Client: Which surface of the target does this antibody Fv cover?

Consultant: A patch on the cell division protein BolA from Alteromonadaceae, where a helix runs into a glutamate-rich loop beside some hydrophobic side chains. Every binding effect here is a prediction drawn from modeled structures, not a measurement.

Client: Here is the target: MNLDEIKSLLAEAIEHEELTVEHEDNYYLAITIVSPLFEGLRSVKRQQMVYQPLNAMIADGTIHAVKIKAFTAEEWRMHKKLNF

And the starting design: VH: QVQLQQSDAELVKPGASVKISCKASGYTFTNWRMHWAKQKPEQGLEWIGYIFPLNGKTKYNEKFKGKATLTADKSSSTAYMQLNSLTSEDSAVYFCKRGRTKHWGQGTTLTVSS VL: DIQMTQSPASLSVSVGETVTITCRASENIDNKLAWYQQKQGKSPQLLVYAASKLGDGVPSRFSGSGSGTQYSLKINSLQSEDFGSYYCQHYLGYPWTFGGGTRLEIK

This is the structural model for those sequences.
């Protein structure tokens, strides 16, 4: 699986300030995305926005499972502070 | 492939209003803010504001409040900028731009002439 | 508002020369700075973002540098297609503001 290709796909699909894409293990793709667009959106909507560009790769088995952490800039600032 | 297609050049009289369109294709319109900028001949660029098409939220450069109104139509993936009470100072090329990315519309030339 | 002061306003140079254009922000912009090239009658084209990162497909003869309030765009070994106007822009916050531009002309 080419992480750079997935990162490029996501980066072109949704406005963001930060984006990281990593393997956690053989099964999980871990995505962290920081976007001002998430302000006022519930977690399920944020997940849907990030998941949708990946639908084809999930359907054909290229991506097994995805963990998505979707933050606003404010939430990310607080997250970094507490987890350093 | 991302494309931002703007409406044609306008020649209008002082005091009139104009509505410039920016039709987006090749991406999810509601996943990006749309920005607008003004460029006068021989002068630099000025940021006008943005709209977030998902919910209609806007932000304006204070200089353009009352002059510009930004709207978006999700069903047609089109952003609009209305300019009111036109004067010769409004004669310029106006651009739409998707977020902080490389994608700009081709520009719409507005000429305000008596 | 953050003021962007760009210099020089114009520059007449020959193909093959090396050019540096500078941009000064009125306050720290934390490398939230882009450089654009604009040909007459065309929209701006991204060259550099985040002060030093090249946009996709931008030739390596372009480079950006700087931090804090002082930033530069360098063009090594100018090509004939590099003539046109150049603008810096900060995007730390709103409003976005642009430098006054640099017109790069063939000597």
């Amino acid at each position: 699986m080419n992480l750079d290709e997935i990162k490029s796909l996501l980066a072109e699909a949704i406005e963001h300030e930060e984006l990281t894409v990593e393997h956690e293990d053989n099964y999980y793709l871990a995505i962290t995305i920081v976007s001002p667009l998430f302000e006022g959106l519930r977690s399920v909507k944020r997940q849907q926005m990030v998941y949708q560009p990946l639908n084809a790769m999930i359907a054909d088995g290229t991506i097994h499972a995805v963990k998505i952490k979707a933050f606003t800039a404010e939430e990310w600032r607080m997250h970094k502070k507490l987890n350093f | 492939q991302v494309q931002l297609q703007q409406s044609d050049a306008e020649l209008v009289k002082p005091g009139a209003s104009v509505k410039i369109s920016c039709k987006a294709s090749g991406y999810t319109f509601t996943n990006w803010r749309m920005h607008w900028a003004k460029q006068k001949p021989e002068q630099g660029l000025e940021w006008i504001g943005y709209i977030f098409p998902l919910n209609g939220k806007t932000k304006y450069n204070e200089k353009f409040k009352g002059k510009a109104t930004l709207t978006a139509d999700k069903s047609s993936s089109t952003a609009y900028m209305q300019l009111n009470s036109l004067t010769s100072e409004d004669s310029a090329v106006y651009f739409c731009k998707r977020g902080r990315t490389k994608h700009w519309g081709q520009g719409t030339t507005l000429t305000v002439s008596s | 508002d953050i003021q962007m002061t760009q210099s020089p306003a114009s520059l007449s140079v020959s193909v093959g020369e090396t050019v540096t254009i500078t941009c000064r922000a009125s306050e720290n912009i934390d490398n939230k700075l882009a450089w654009y090239q604009q040909k007459q009658g065309k929209s701006p084209q991204l060259l550099v973002y985040a002060a030093s990162k090249l946009g996709d497909g931008v030739p390596s003869r372009f480079s950006g540098s700087g931090s804090g309030t002082q930033y530069s765009l360098k063009i090594n070994s100018l090509q004939s297609e590099d003539f046109g106007s150049y603008y810096c822009q900060h995007y730390l916050g709103y409003p976005w503001t642009f430098g006054g531009g640099t017109r790069l002309e063939i000597k």

Consultant: Numbering is sequential along each chain. Binder residues carry VH or VL, and the rest are the target's. The parent is the best design so far.

Client: Is the mutant with VH N31D and R98E an improvement over the starting design?

Consultant: No, it's predicted to be a big step backward, with no reliable pose. In the parent, VH Asn31 hydrogen-bonds to the Ala13 backbone and rests on Ile14, while VH Arg98 forms a salt bridge with Glu12. Both replacements bring negative charge toward an acidic patch, so either could be responsible.

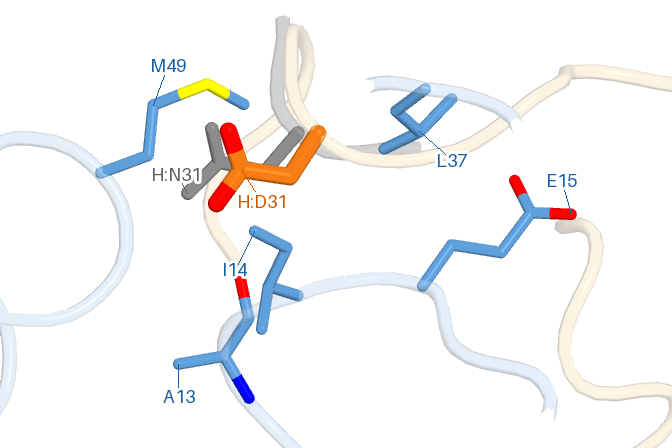
VH N31D on the parent's pose near Ala13, Ile14 and Glu15, with the old side chain gray, the new orange and target residues blue. Throughout, dashed lines are the polar contacts of just the one model drawn; only those that persist from model to model count as bonds in the text.

Client: Does VH R98N alone weaken the hold on the target?

Consultant: Yes, the predicted hold is much weaker, and the pose uncertain. Neutral asparagine cannot keep the Glu12 salt bridge, which suggests that losing arginine hurts even without added repulsion.

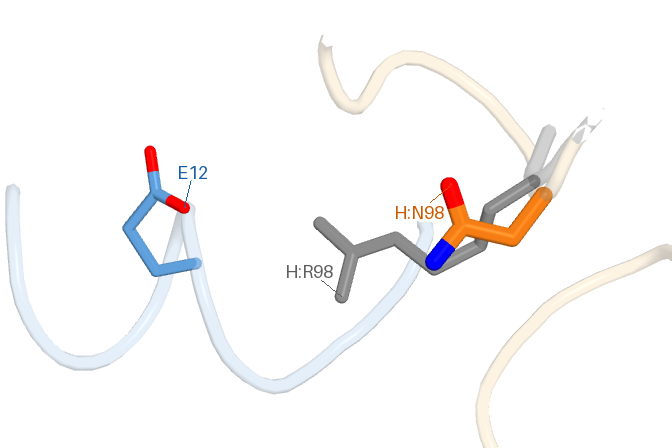
VH R98N beside Glu12.

Client: Is the mutant with VH N31S and G99K worse at binding than the parent?

Consultant: No, it is predicted to be equivalent. VH Ser31 loses the Ala13 hydrogen bond but keeps the Ile14 contact and the backbone bond to Glu15. VH Lys99 only grazes Glu15, as glycine does, while VH Arg100 gains a hydrogen bond to His16. Small gains and losses may cancel.

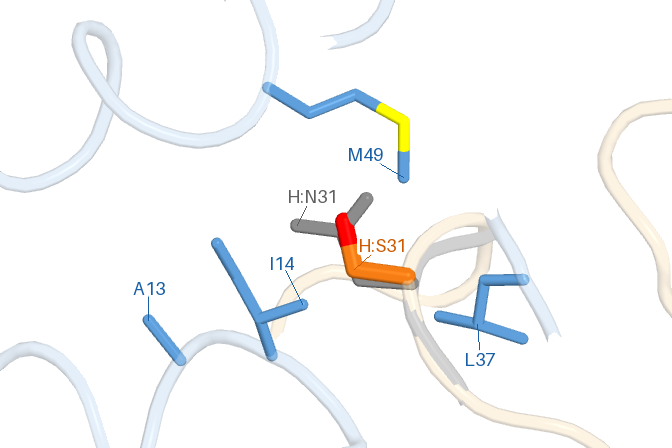
VH N31S near Ala13, Ile14, Leu37 and Met49.

Client: Would VH R33Y tighten or loosen the grip?

Consultant: Loosen it greatly, by prediction, leaving no dependable pose. VH Arg33 holds Glu15 through both a salt bridge and a backbone hydrogen bond, and lies against Pro36 and Leu37. Tyrosine lacks the charge, and its rigid ring may fit poorly there.

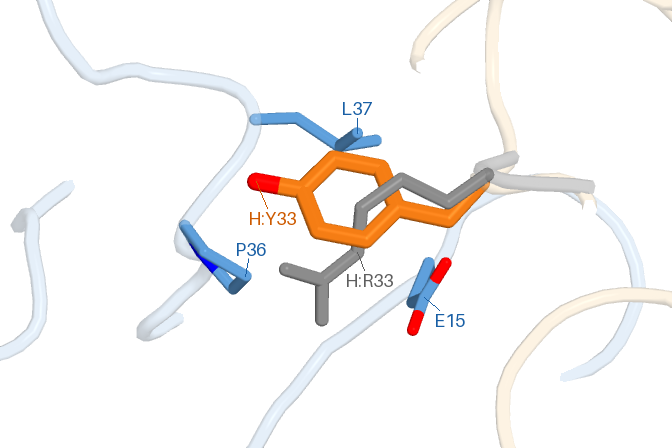
VH R33Y with Glu15, Pro36 and Leu37.

Client: Do VH N31W and F52Y together improve on the parent?

Consultant: No, predicted binding is on par. VH Trp31 gives up the Ala13 hydrogen bond but reaches Leu37, Met49, Gln52 and Pro53. VH Tyr52 adds hydrogen bonds to the Pro36 and Leu37 backbones, while VH Arg33 loses touch with Leu37. The extra contacts bring no net gain.

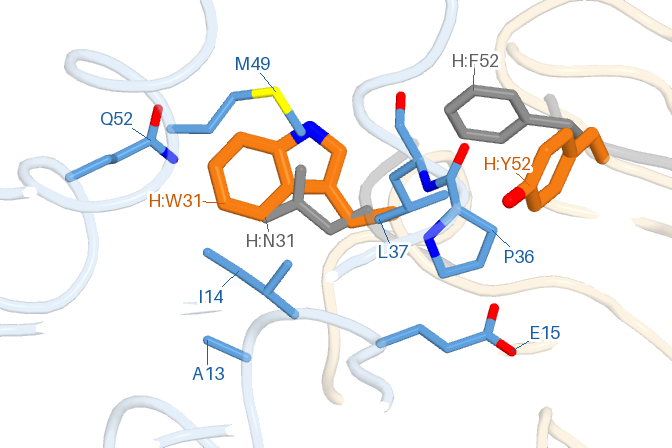
VH N31W and F52Y among Ala13, Ile14, Pro36, Leu37, Met49 and Gln52.

Client: Does VH F52R reduce the hold?

Consultant: No, the modeled hold is about the same. Arginine trades phenylalanine's packing against Leu37 for a hydrogen bond to the Pro36 backbone and a salt bridge with Glu39. VH Arg33 also leaves Leu37, so the polar gains seem to balance the lost packing.

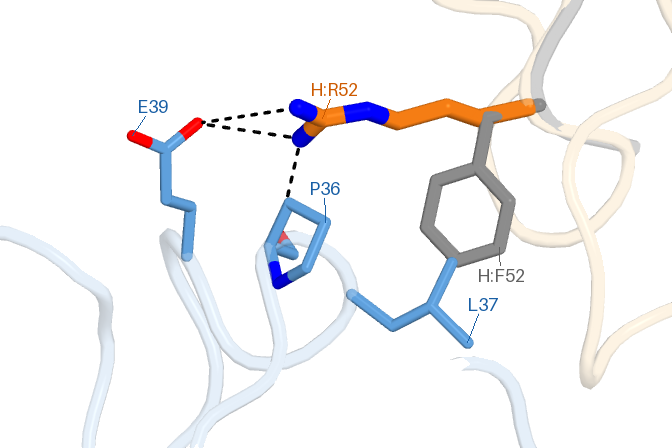
VH F52R with Pro36, Leu37 and Glu39.

Client: Is VH F52Y by itself worse than the parent?

Consultant: No, it is predicted to bind better, and becomes the parent. The ring stays against Leu37, and the added hydroxyl allows a hydrogen bond to that residue's backbone. This suggests that VH Trp31 offsets the benefit in the earlier pairing.

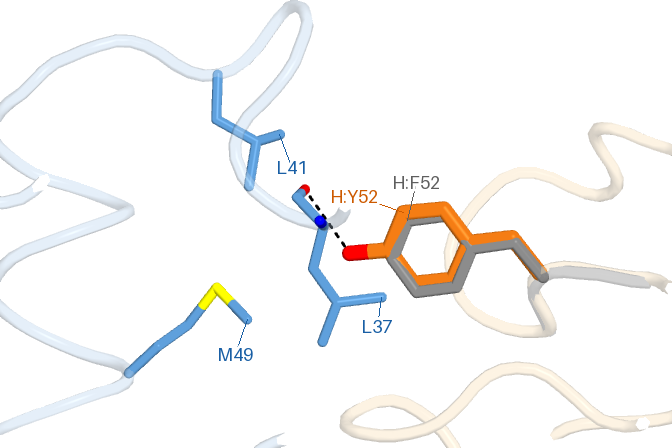
VH F52Y near Leu37, Leu41 and Met49.

Client: Would VH N31D with Y52R tighten or loosen the grip?

Consultant: Loosen it sharply in the prediction, with no trustworthy pose. The pair removes the asparagine that bonds to Ala13 and the tyrosine that bonds to Leu37. Since VH Arg52 is tolerated in the starting design, aspartate is the likelier cause, perhaps repelled by nearby glutamates.

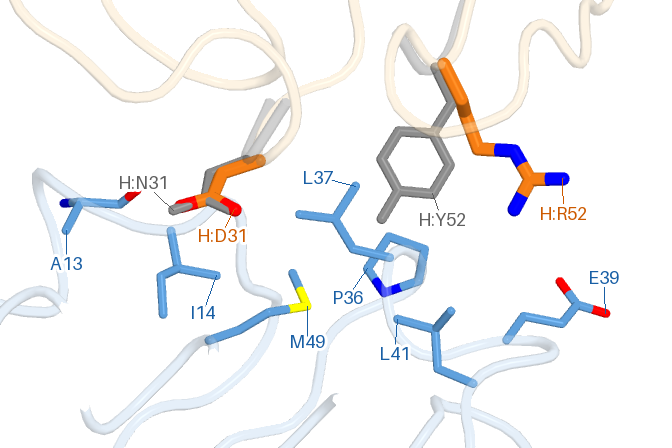
VH N31D and Y52R on the parent's pose near Ala13, Ile14, Leu37 and Glu39.

Client: Is the mutant with VH T58A and G99R an improvement?

Consultant: Yes, a predicted improvement, and both replacements carry forward. Where glycine only brushes Glu15, VH Arg99 forms salt bridges with Glu15 and Glu17. That probably outweighs VH Trp32 losing a hydrogen bond to the Glu12 backbone and VL Asp56 sitting near Glu12's like charge. VH position 58 makes no stable target contact either way, but neither replacement is isolated.

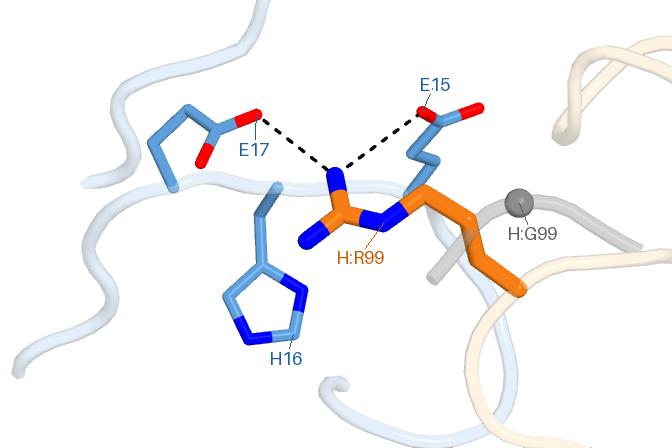
VH G99R with Glu15, His16 and Glu17.

Client: Do VH Y52D and R100K reduce the hold?

Consultant: Yes, the computed hold drops steeply. VH Asp52 loses tyrosine's hydrogen bond and hardly meets Leu37, and its charge may suit that hydrophobic spot poorly. VH position 100 swaps faint contact with Ala11 and Glu12 for faint contact with His16. VH Leu54 gains Met49, but the pair still fares badly, and the blame cannot be divided.

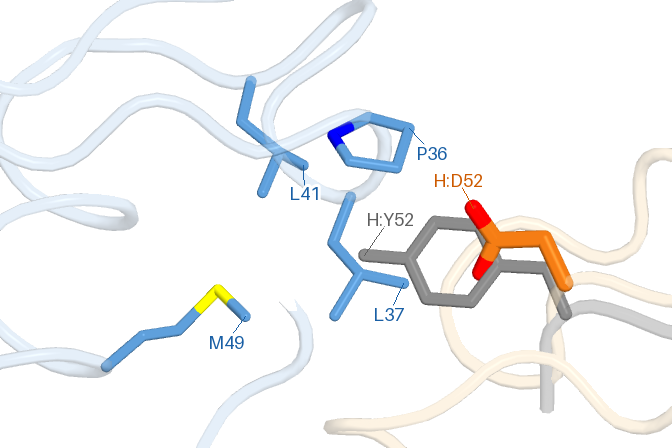
VH Y52D near Pro36, Leu37, Leu41 and Met49.

Client: Is the mutant with VH N31D and R99G worse than the parent?

Consultant: Yes, far worse by prediction, with no settled pose. Glycine cannot bridge Glu15 and Glu17, yet earlier parents dock with VH Gly99. Suspicion again falls on aspartate replacing Ala13's hydrogen-bond partner.

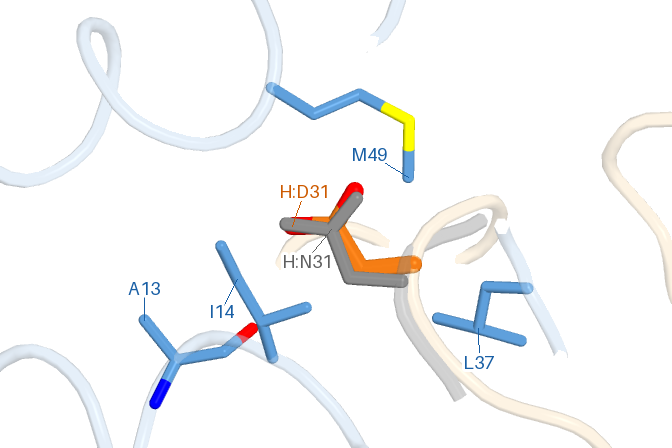
VH N31D on the parent's pose near Ala13, Ile14, Leu37 and Met49.

Client: Would VH N31T tighten or loosen the grip?

Consultant: It is expected to loosen it greatly. Threonine keeps the hydrogen bonds to Ala13 and Glu15 but loses the packing against Ile14, and VH Leu54 leaves Leu41. However, VH Trp32 regains its Glu12 bond and VL Asp56 moves clear of Glu12, so the contacts don't fully explain so large a drop.

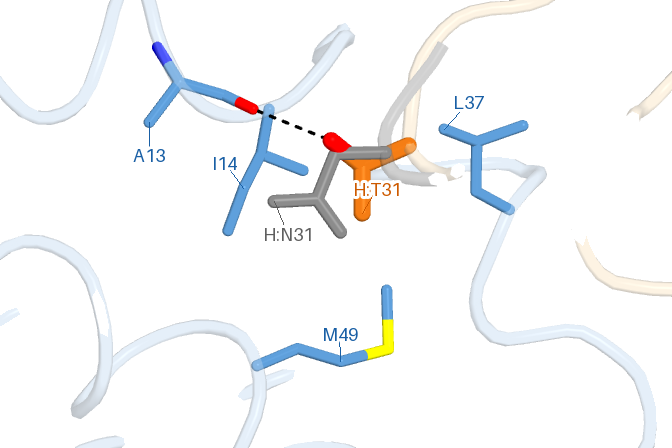
VH N31T near Ala13, Ile14, Leu37 and Met49.

Client: Do VH R99N and R100F improve on the parent?

Consultant: No, they are a predicted step backward. VH Asn99 touches and hydrogen-bonds to Glu15, probably a poor substitute for two salt bridges. VH Phe100 makes no lasting contact, losing even arginine's light touch on Ala11 and Glu12, and may contribute too.

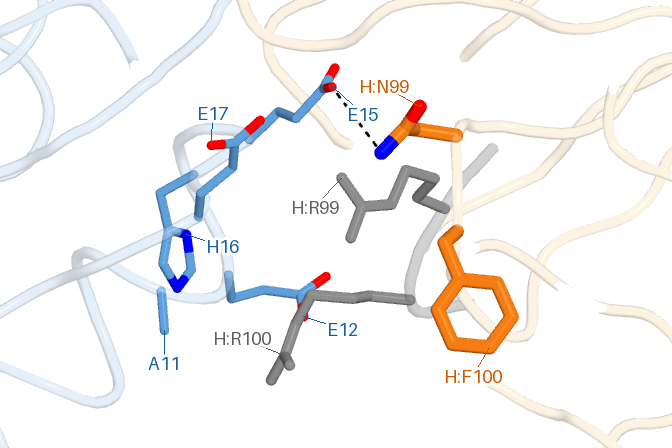
VH R99N and R100F near Glu12, Glu15, His16 and Glu17.

Client: Do VH N31F and Y52A reduce the hold?

Consultant: No, the predicted hold becomes firmer, and this mutant becomes the parent. VH Phe31 gives up the Ala13 hydrogen bond but nestles against Ala13, Ile14, Met49 and Gln52, keeping the backbone bond to Glu15. VH Ala52 loses tyrosine's contacts, while VH Thr28 gains a hydrogen bond to Gln52 and VH Leu54 moves from Leu41 to Met49. The new packing plausibly helps, and alanine may make room for it, but the credit belongs to the pair.

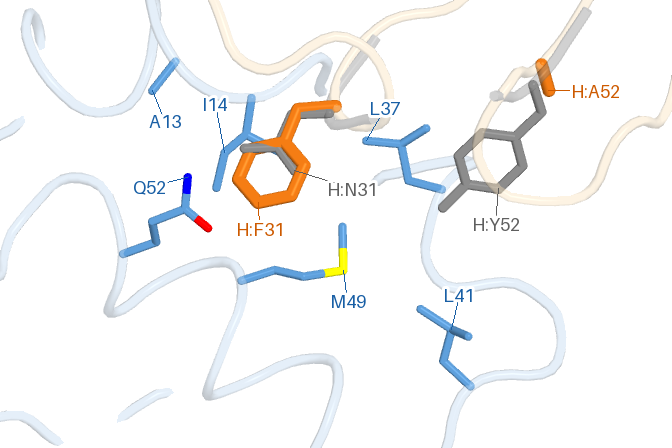
VH N31F and Y52A among Ala13, Ile14, Leu37, Leu41, Met49 and Gln52.

Client: Is VH R99E worse than the parent?

Consultant: Yes, predicted binding is far worse. Both salt bridges vanish, and the new glutamate lies against Glu15, where repulsion is likely. VH Arg98 regains its bridge to Glu12, evidently too little to compensate.

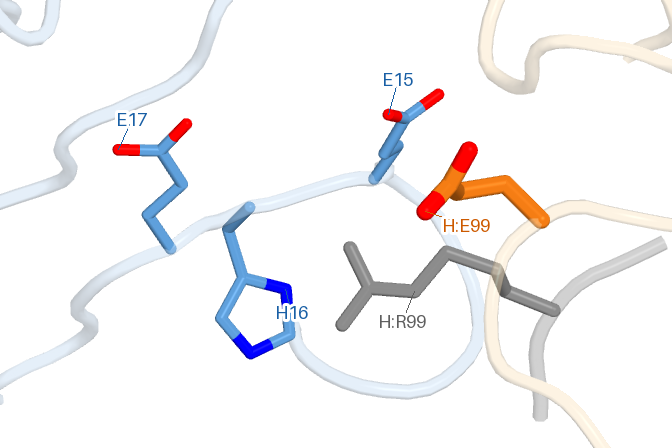
VH R99E with Glu15, His16 and Glu17.

Client: Which design is best overall?

Consultant: The one carrying VH N31F, Y52A, T58A and G99R. It is predicted to bind far better than the start, with a confidently modeled interface: VH: QVQLQQSDAELVKPGASVKISCKASGYTFTFWRMHWAKQKPEQGLEWIGYIAPLNGKAKYNEKFKGKATLTADKSSSTAYMQLNSLTSEDSAVYFCKRRRTKHWGQGTTLTVSS VL: DIQMTQSPASLSVSVGETVTITCRASENIDNKLAWYQQKQGKSPQLLVYAASKLGDGVPSRFSGSGSGTQYSLKINSLQSEDFGSYYCQHYLGYPWTFGGGTRLEIK

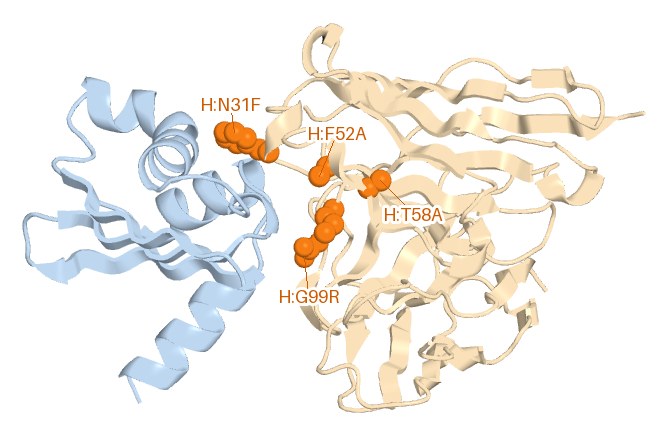
The final complex, with the target pale blue, the binder pale orange and side chains that differ from the start as orange spheres.

Client: So what does this target want from a binder?

Consultant: The predictions favor positive charge facing its acidic loop: VH Arg33 on Glu15, and VH Arg99 bridging Glu15 and Glu17, which lysine does not do. VH Arg98 also looks worth keeping, although its Glu12 bridge is absent from the final model.

They also favor aromatic packing, with VH Trp32 along Glu12 to Glu15 and VH Phe31 against Ile14, Met49 and Gln52. VH Leu54 covers Leu37 and Met49, and VH Thr28 hydrogen-bonds to Gln52. VH position 52 depends on its company: tyrosine does well with VH Asn31, and alanine with VH Phe31.

They disfavor VH Tyr33, VH Thr31 and added negative charge. That last is clearest at VH position 99, since the acidic replacements at VH positions 31, 52 and 98 appear only in pairs.